The target is a 5'-deoxynucleotidase from unclassified Planctomycetota: MTTLDRLLTLLALDSLPRTGWLQAGVPAPESVAAHSLGVALVAIATADRVAPPLDVDRCVALCIVHDAPEALLGDMPRAASRLLPEGAKRAAEKGAAVELLGSAERVAAQRWAEYAQGVTREARFARACDKLHLGLRALGYARAGLGELTDFSRGVDELDCGEFEPLEQLRAELSAALRERLDRR

The starting design is a 66-residue minibinder: GRRAEQAALLLRYNRRNNAQVERQFLRYWPGASPETVRALRKGLRRDHRHVPRQARKLLREERRER

Co-folded model of the target and the binder:
């Protein structure tokens, strides 16, 4: 694949709706591309306040590429992924990532793999941003009166962001806002 | 009406995405066992049953609001 071919394929992220919102009954929900940008925005808004310091640019890159394999695979619904053998979804994602992001020496491939492994501080931070962005989008839909969002509110309540104080502060604000909005409905 | 259009989009996006997931998962893991293929298809059927329920709720809400 040429660089042009890879970039043309990645455009599909813009037209791929997030399946979690379809399951919640949100019509025409955010795309995977919009989600990935939203996660990166959570990261850049918070990462510079983390102690000890994170590599902020690395965190943003992890967020941007984390769902890139979905340009080829689609966004597997949780109902399906939960039934698969351990590692099956990840194996398919790795195969798609090699085709889409290039060989292991390429930065994009390295950032995707780092996110997928989830072992560096930057990767753990980016994964927390992904979960918080789900809560942020759920609050947006709740304010618009769209969807059945209790599961996403519960997910925010149960999320542990304690490793990253700015993210834990954001999590608590989201938890309170979601509980207030959904209880009043 | 607007809710009928939303229901149609929800169903169309769900069908298109699930077809893509089924086709592409098998492409990128061609050694998948018959059990894995059955598990994938079962999960996609469960997802497909749930999304039409949400679409029907939108249509019921539109009728009540008229």
């Amino acid at each position: 694949m040429t660089t042009l071919d890879r970039l043309l394929t990645l455009l599909a992220l813009d037209s791929l709706p997030r399946t979690g919102w379809l399951q919640a009954g949100v019509p025409a929900p955010e795309s995977v591309a919009a989600h990935s940008l939203g996660v990166a925005l959570v990261a850049i808004a918070t990462a510079d306040r983390v102690a000890p310091p994170l590599d902020v640019d690395r965190c943003v890159a992890l967020c941007i590429v984390h769902d890139a394999p979905e340009a080829l695979l689609g966004d597997m619904p949780r109902a399906a992924s939960r039934l698969l053998p351990e590692g099956a979804k990840r194996a398919a994602e790795k195969g798609a990532a090699v085709e889409l992001l290039g060989s292991a020496e390429r930065v994009a491939a390295q950032r995707w793999a780092e996110y997928a492994q989830g072992v560096t501080r930057e990767a753990r931070f980016a994964r927390a941003c992904d979960k918080l962005h789900l809560g942020l989008r759920a609050l947006g839909y709740a304010r618009a009166g769209l969807g059945e969002l209790t599961d996403f509110s519960r997910g925010v309540d149960e999320l542990d962001c304690g490793e990253f104080e700015p993210l834990e502060q954001l999590r608590a604000e989201l938890s309170a806002a979601l509980r207030e909005r959904l209880d009043r409905r | 009406g607007r809710r009928a259009e939303q229901a149609a989009l929800l169903l169309r996006y769900n069908r298109r995405n699930n077809a893509q997931v089924e086709r592409q998962f098998l492409r990128y893991w061609p050694g998948a066992s018959p059990e894995t293929v059955r598990a994938l298809r079962k999960g996609l059927r469960r997802d497909h049953r749930h999304v039409p329920r949400q679409a029907r709720k939108l249509l019921r809400e539109e009728r009540r609001e008229r």

The site is largely nonpolar. The binder's first helix runs from the target loop around Pro27, across target Leu72 to Met76, to the target helix bearing Ala88, Ala92 and Glu99. Its second helix returns past target Leu83 and Pro77 and makes polar contacts with target Gln23 and Glu148.

All structures and binding effects here come from evaluating modelled interfaces, and none is measured. Each variant is built on the best design so far, called the reference, and compared with it.

## Variant 1: positions 25, 43 and 47

Phe25Ile + Gly43Tyr + Asp47Tyr is predicted to weaken binding greatly. In the reference, binder Phe25 lies among target Met76, Leu84, Ala88 and Ala92, Gly43 grazes target Ala79, Ala80 and Leu83, and Asp47 hydrogen-bonds to target Gln23. The variant cannot be placed reliably on the target. Lost aromatic packing and crowding by the tyrosines are plausible causes, but they cannot be separated.

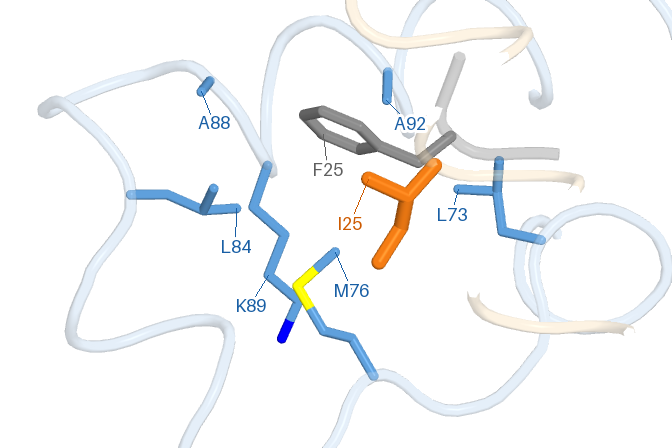
Phe25Ile superimposed on the reference pose, with the old side chain gray, the new one orange, and target residues including Met76, Leu84 and Ala92 blue. Only one of the repeated predictions is pictured each time, with dashes for its possible hydrogen bonds; the text follows the consensus of the predictions, so the two can differ.

## Variant 2: position 25

Phe25Ala alone comes out behind in the prediction. Where the ring reaches from the first helix to target Leu84, Ala88 and Ala92, alanine only brushes target Leu73 and Met76. Binder Trp29 picks up contacts with that vacated surface, apparently too little to replace a large buried side chain.

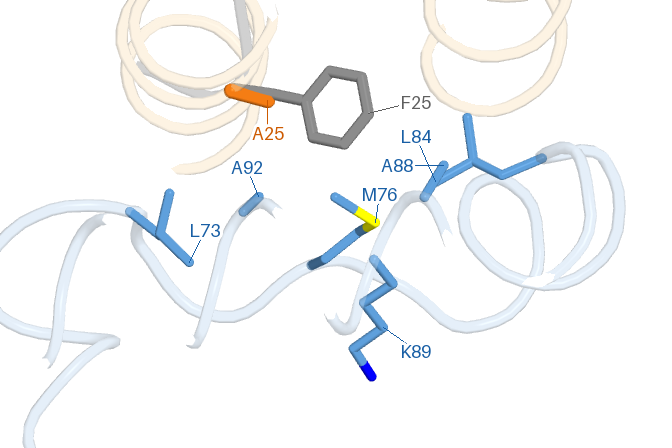
Phe25Ala beside target Leu73, Met76, Leu84 and Ala88.

## Variant 3: position 13

Predicted affinity is higher with Tyr13Leu. At this first-helix position, leucine keeps the tyrosine's contacts with target Pro17 and Leu22, while binder Leu9 takes over target Ala28. Binder Arg46 also reaches target Leu83. A compact aliphatic side chain seems sufficient for this nonpolar patch, and leucine generally suits a helix. The variant becomes the reference.

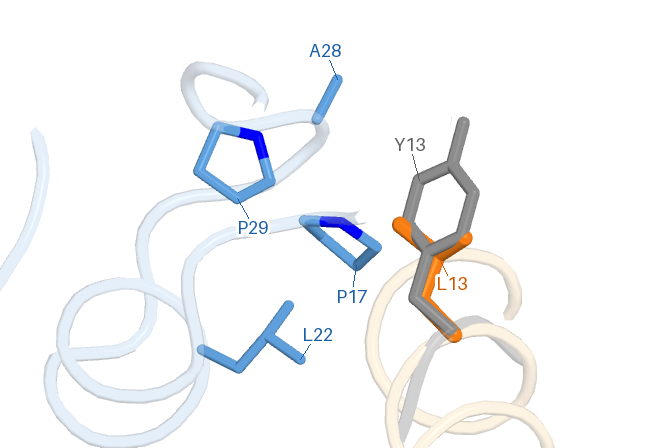
Tyr13Leu near target Pro17, Leu22 and Ala28.

## Variant 4: positions 20 and 29

Gln20Phe + Trp29Tyr leaves predicted affinity about the same. Binder position 20 trades a hydrogen bond to the backbone of target Leu72 for packing against that residue and target Leu16, and binder Gln24 takes up the bond. In the binder's loop, Tyr29 covers target Ala88 and Ala91 as tryptophan does. Binder Leu13 and Arg46 lose contacts, so gains and losses may cancel. Neither mutation is kept.

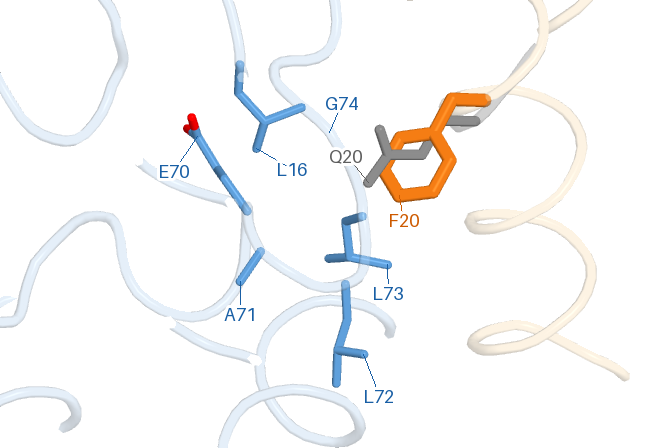
Gln20Phe with target Leu16, Leu72, Leu73 and Gly74.

## Variant 5: positions 21 and 42

Val21Ile + Lys42Arg is inferior by the score. The larger side chain at binder position 21 adds target Asp75 to its contacts with Gly74 and Met76, and Arg42 rests on target Leu83 just as lysine does. Farther away, binder His50 loses its packing and backbone hydrogen bond with target Gln23, which may outweigh the local gain.

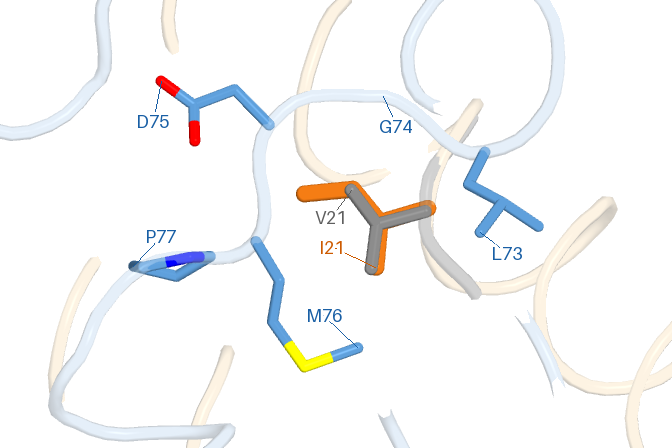
Val21Ile against target Gly74, Asp75 and Met76.

## Variant 6: position 20

On its own, Gln20Phe is predicted to weaken binding. The ring reaches target Leu16 and Gly74 but gives up glutamine's contacts with target Leu72 and Leu73. Binder Gln24 again supplies the backbone hydrogen bond, yet binder Tyr28 withdraws from target Ala92 and Gly95. Comparison with variant 4 suggests that tyrosine at position 29 helps the binder accommodate Phe20.

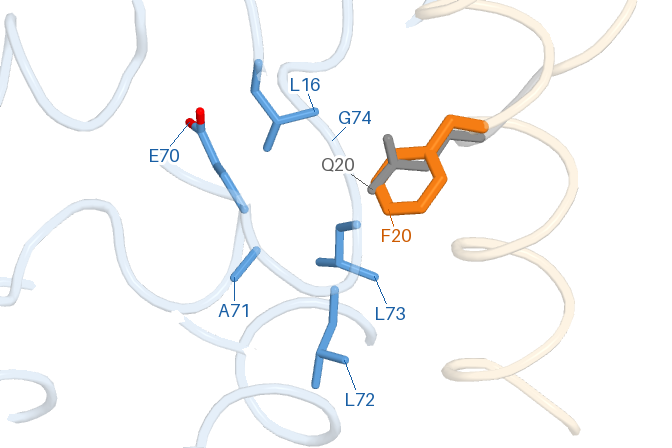
Gln20Phe near target Leu16 and the stretch from Glu70 to Gly74.

## Variant 7: position 21

Val21Ile by itself lowers predicted affinity. Isoleucine touches target Gly74 and Met76, as valine does, and binder Val51 gains target Leu22, but binder His50 again parts from target Gln23. The setback in variant 5 therefore need not involve Lys42Arg. In this background, the extra carbon may shift how the second helix sits.

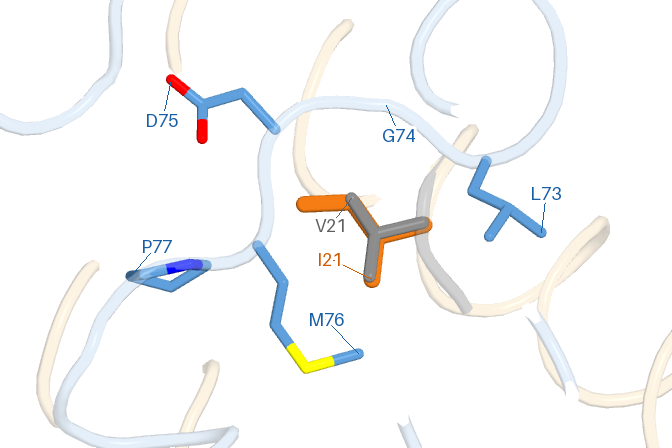
Val21Ile along the target segment from Leu73 to Pro77.

## Variant 8: position 47

Asp47Ser is level with the reference by the score and is not adopted. Serine stays against target Pro77 but loses the hydrogen bond to target Gln23, which finds another partner in binder Asn14. The carboxylate on the second helix thus appears dispensable when that polar group is satisfied elsewhere.

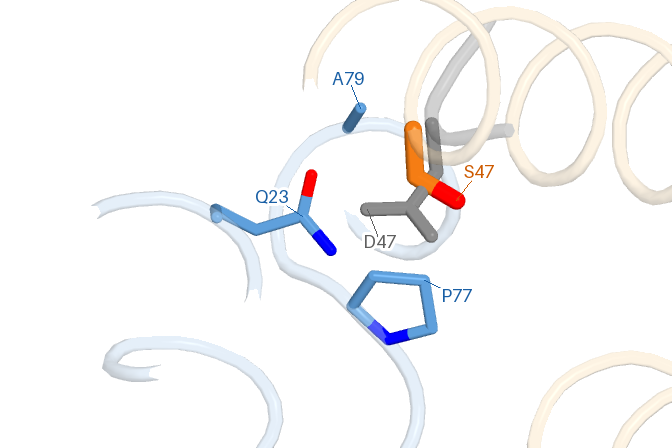
Asp47Ser with target Gln23, Pro77 and Ala79.

## Variant 9: positions 21, 39 and 52

Val21Ile + Ala39Arg + Pro52Val comes out ahead in the prediction. Binder Ile21 adds target Asp75, Arg39 retains alanine's contact with target Leu83, and position 52 has no consistent target contact before or after. Binder Gln20 gains a hydrogen bond to the backbone of target Ala71, and binder Leu40 meets target Met76.

Since Val21Ile alone is unfavorable, the benefit presumably depends on one or both of its companions. Removing a proline could regularize the second helix, though no variant isolates this. All three mutations enter the reference.

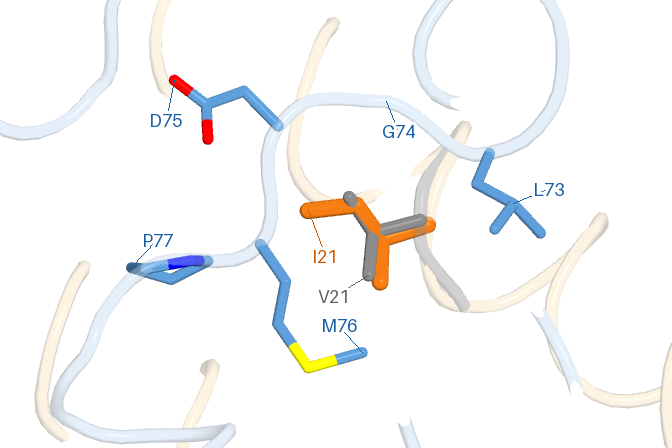
Val21Ile facing target Gly74, Asp75 and Met76.

## Variant 10: positions 25, 28 and 40

Predicted affinity is far lower with Phe25Tyr + Tyr28Lys + Leu40Lys. In the reference, binder Tyr28 spans target Leu72, Leu73 and the helix around Ala92, and hydrogen-bonds to target Glu99. Binder Phe25 and Leu40 both touch target Met76. The variant has no dependable bound arrangement. Burying a hydroxyl and two charges on this nonpolar surface is probably costly, but the share of each is unknown.

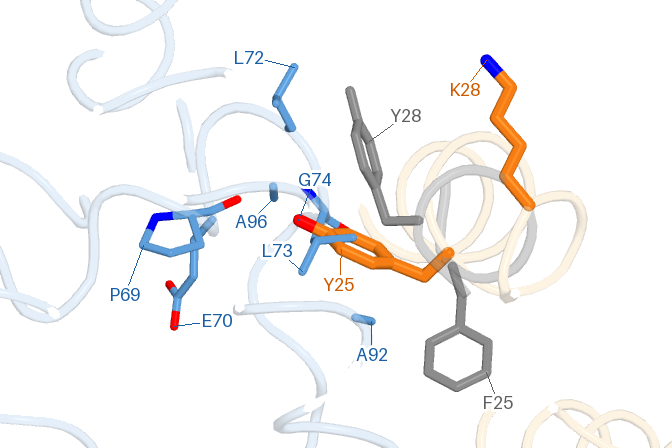
Phe25Tyr + Tyr28Lys overlaid on the reference pose, near target Leu72, Leu73, Ala92 and Ala96.

## Variant 11: position 54

Gln54Gly is predicted to weaken binding. From the second helix, glutamine hydrogen-bonds to target Glu148 and the backbone of target Gln23, and lies against target Ala24 and Gly25. Glycine keeps none of this, and binder Glu61 now sits near the like-charged target Glu148. Lost bonds, repulsion and glycine's poor helix propensity may all contribute.

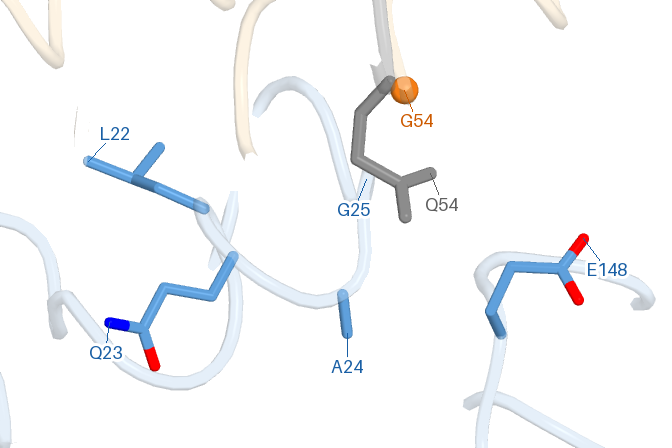
Gln54Gly opposite target Gln23, Ala24, Gly25 and Glu148.

## Variant 12: positions 20 and 29

Made on the current reference, Gln20Phe + Trp29Tyr is superior by the score. Binder Phe20 gives up hydrogen bonds to the backbone of target Ala71 and Leu72 and settles against target Leu16, Leu72, Leu73 and Gly74, while binder Gln24 takes over the Leu72 bond. Binder Tyr29 keeps target Ala88 and Ala91 but not Ala92.

Added nonpolar burial is a plausible gain. However, the new contacts resemble those in variant 4 and do not explain why the outcome differs. Both mutations are carried forward.

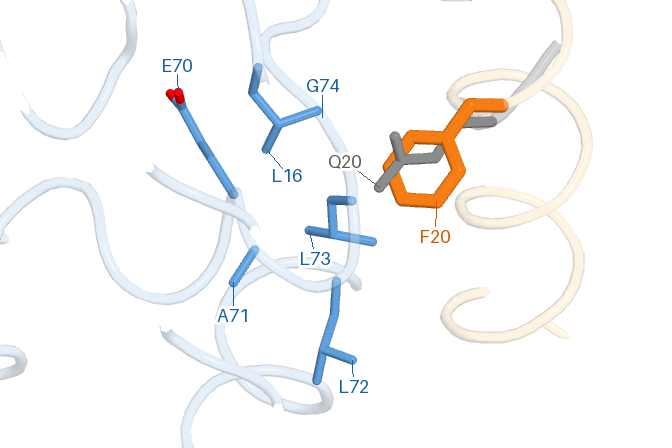
Gln20Phe among target Leu16, Ala71, Leu72 and Leu73.

## Variant 13: position 17

Asn17Gln makes no clear difference to predicted binding. The longer first-helix side chain keeps target Pro17, adds a hydrogen bond to its backbone and reaches target Thr19, while binder Asn14 loses target Leu22. The new bond may only repay the cost of desolvating and ordering the amide. The reference is unchanged.

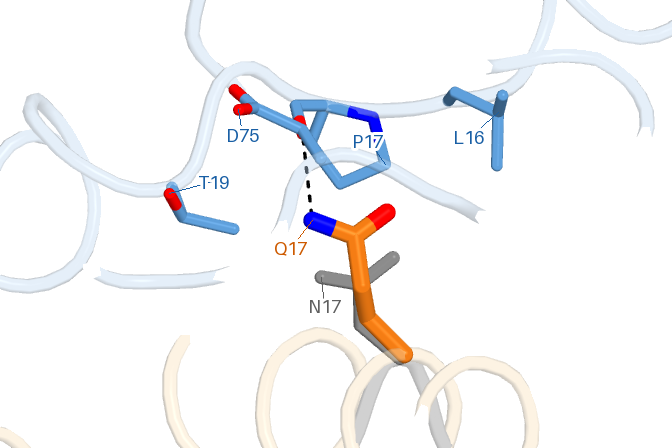
Asn17Gln beside target Pro17 and Thr19.

## Variant 14: positions 10, 21 and 40

Leu10Tyr + Ile21Trp + Leu40Phe falls far behind in the prediction. Each enlarged binder residue finds new partners: Tyr10 bonds to the backbone of target Val26, Trp21 spreads to target Thr19, Asp75 and Pro77, and Phe40 adds target Ala80. Yet binder Asn14, Asn17 and Phe20 lose target Leu22, Pro17 and Leu16, respectively. The combined bulk may lever the first helix away from its seat.

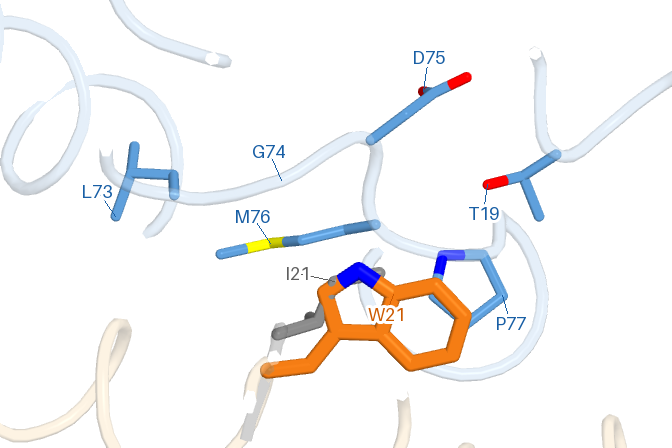
Ile21Trp with target Thr19, Gly74, Asp75, Met76 and Pro77.

## Variant 15: positions 40 and 47

Leu40Ser + Asp47Thr has lower predicted affinity. Serine only skims target Met76 and Leu84, which leucine covers, and binder Phe25 loses target Ala88 and Ala92. Threonine touches target Gln23 and Pro77 without aspartate's hydrogen bond. Because Asp47Ser is tolerated in an earlier background, the missing leucine is the likelier cause.

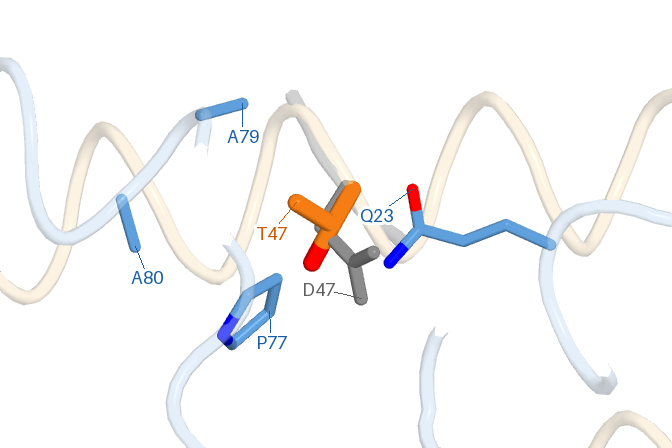
Asp47Thr near target Gln23, Pro77 and Ala80.

## Variant 16: positions 21 and 44

Ile21Val + Leu44Phe roughly ties with the reference in the prediction and is not kept. Binder position 21 still meets target Gly74 and Met76, and position 44 still meets target Pro77 and Ala80. Both nonpolar exchanges seem tolerated here, although opposing effects could be cancelling.

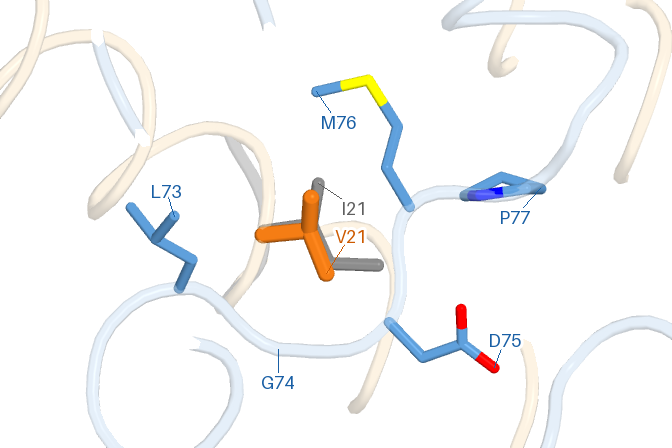
Ile21Val against target Gly74 and Met76.

## Variant 17: positions 20, 36 and 44

Phe20Val + Thr36Val + Leu44Trp is far inferior by the score. Binder Val20 falls short of target Leu16 and scarcely reaches target Leu72 to Gly74. Binder Trp44 loses target Pro77 and only grazes Ala80, while Val36 keeps threonine's contact with target Pro85. Binder His50 also loses its bond to target Gln23. Too little bulk at position 20 and too much at 44 could both be responsible.

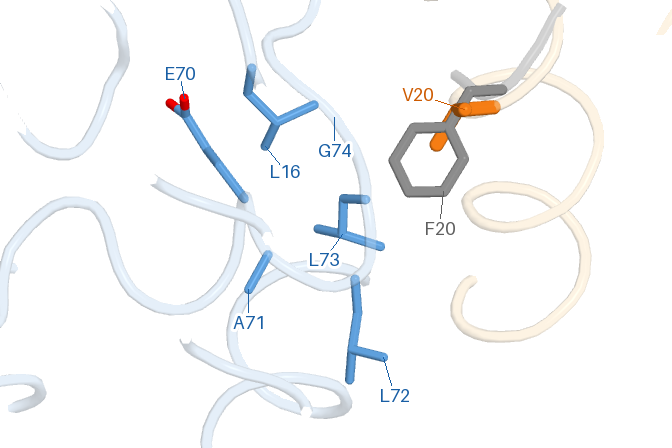
Phe20Val with target Leu16, Leu72, Leu73 and Gly74.

## The resulting design

The best design overall is variant 12: GRRAEQAALLLRLNRRNNAFIERQFLRYYPGASPETVRRLRKGLRRDHRHVVRQARKLLREERRER

It carries Tyr13Leu + Gln20Phe + Val21Ile + Trp29Tyr + Ala39Arg + Pro52Val. Its predicted affinity is far higher than that of the starting design, and its interface is modelled with confidence.

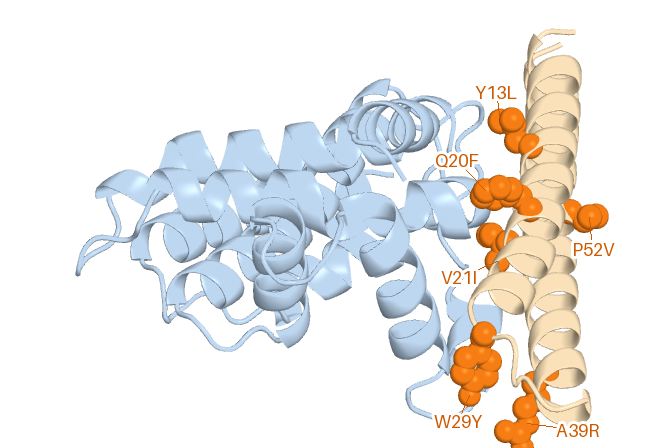
The final complex, with the target pale blue, the binder pale orange and the side chains that differ from the start as orange spheres.

The predictions favor a binder with an aromatic core on its first helix: Phe25 between target Met76, Leu84 and Ala92, and Tyr28 stretching from target Leu72 to Glu99. Phe20 extends this core to target Leu16, but is favored only together with Tyr29 and after the changes at positions 21, 39 and 52. Around the core, moderate nonpolar side chains suit the surface: leucine at binder positions 13 and 40, valine or isoleucine at 21 depending on background, and leucine or perhaps phenylalanine at 44.

At the polar edge, the predictions favor keeping binder Gln54 against target Glu148 and, less directly, binder His50 against target Gln23, whereas positions 17 and 47 tolerate some polar exchange. They disfavor truncating Phe25 or Gln54, along with combinations that put charge into the core, shrink Phe20 or Leu40, or crowd positions 21, 43 and 44 with tryptophan or tyrosine.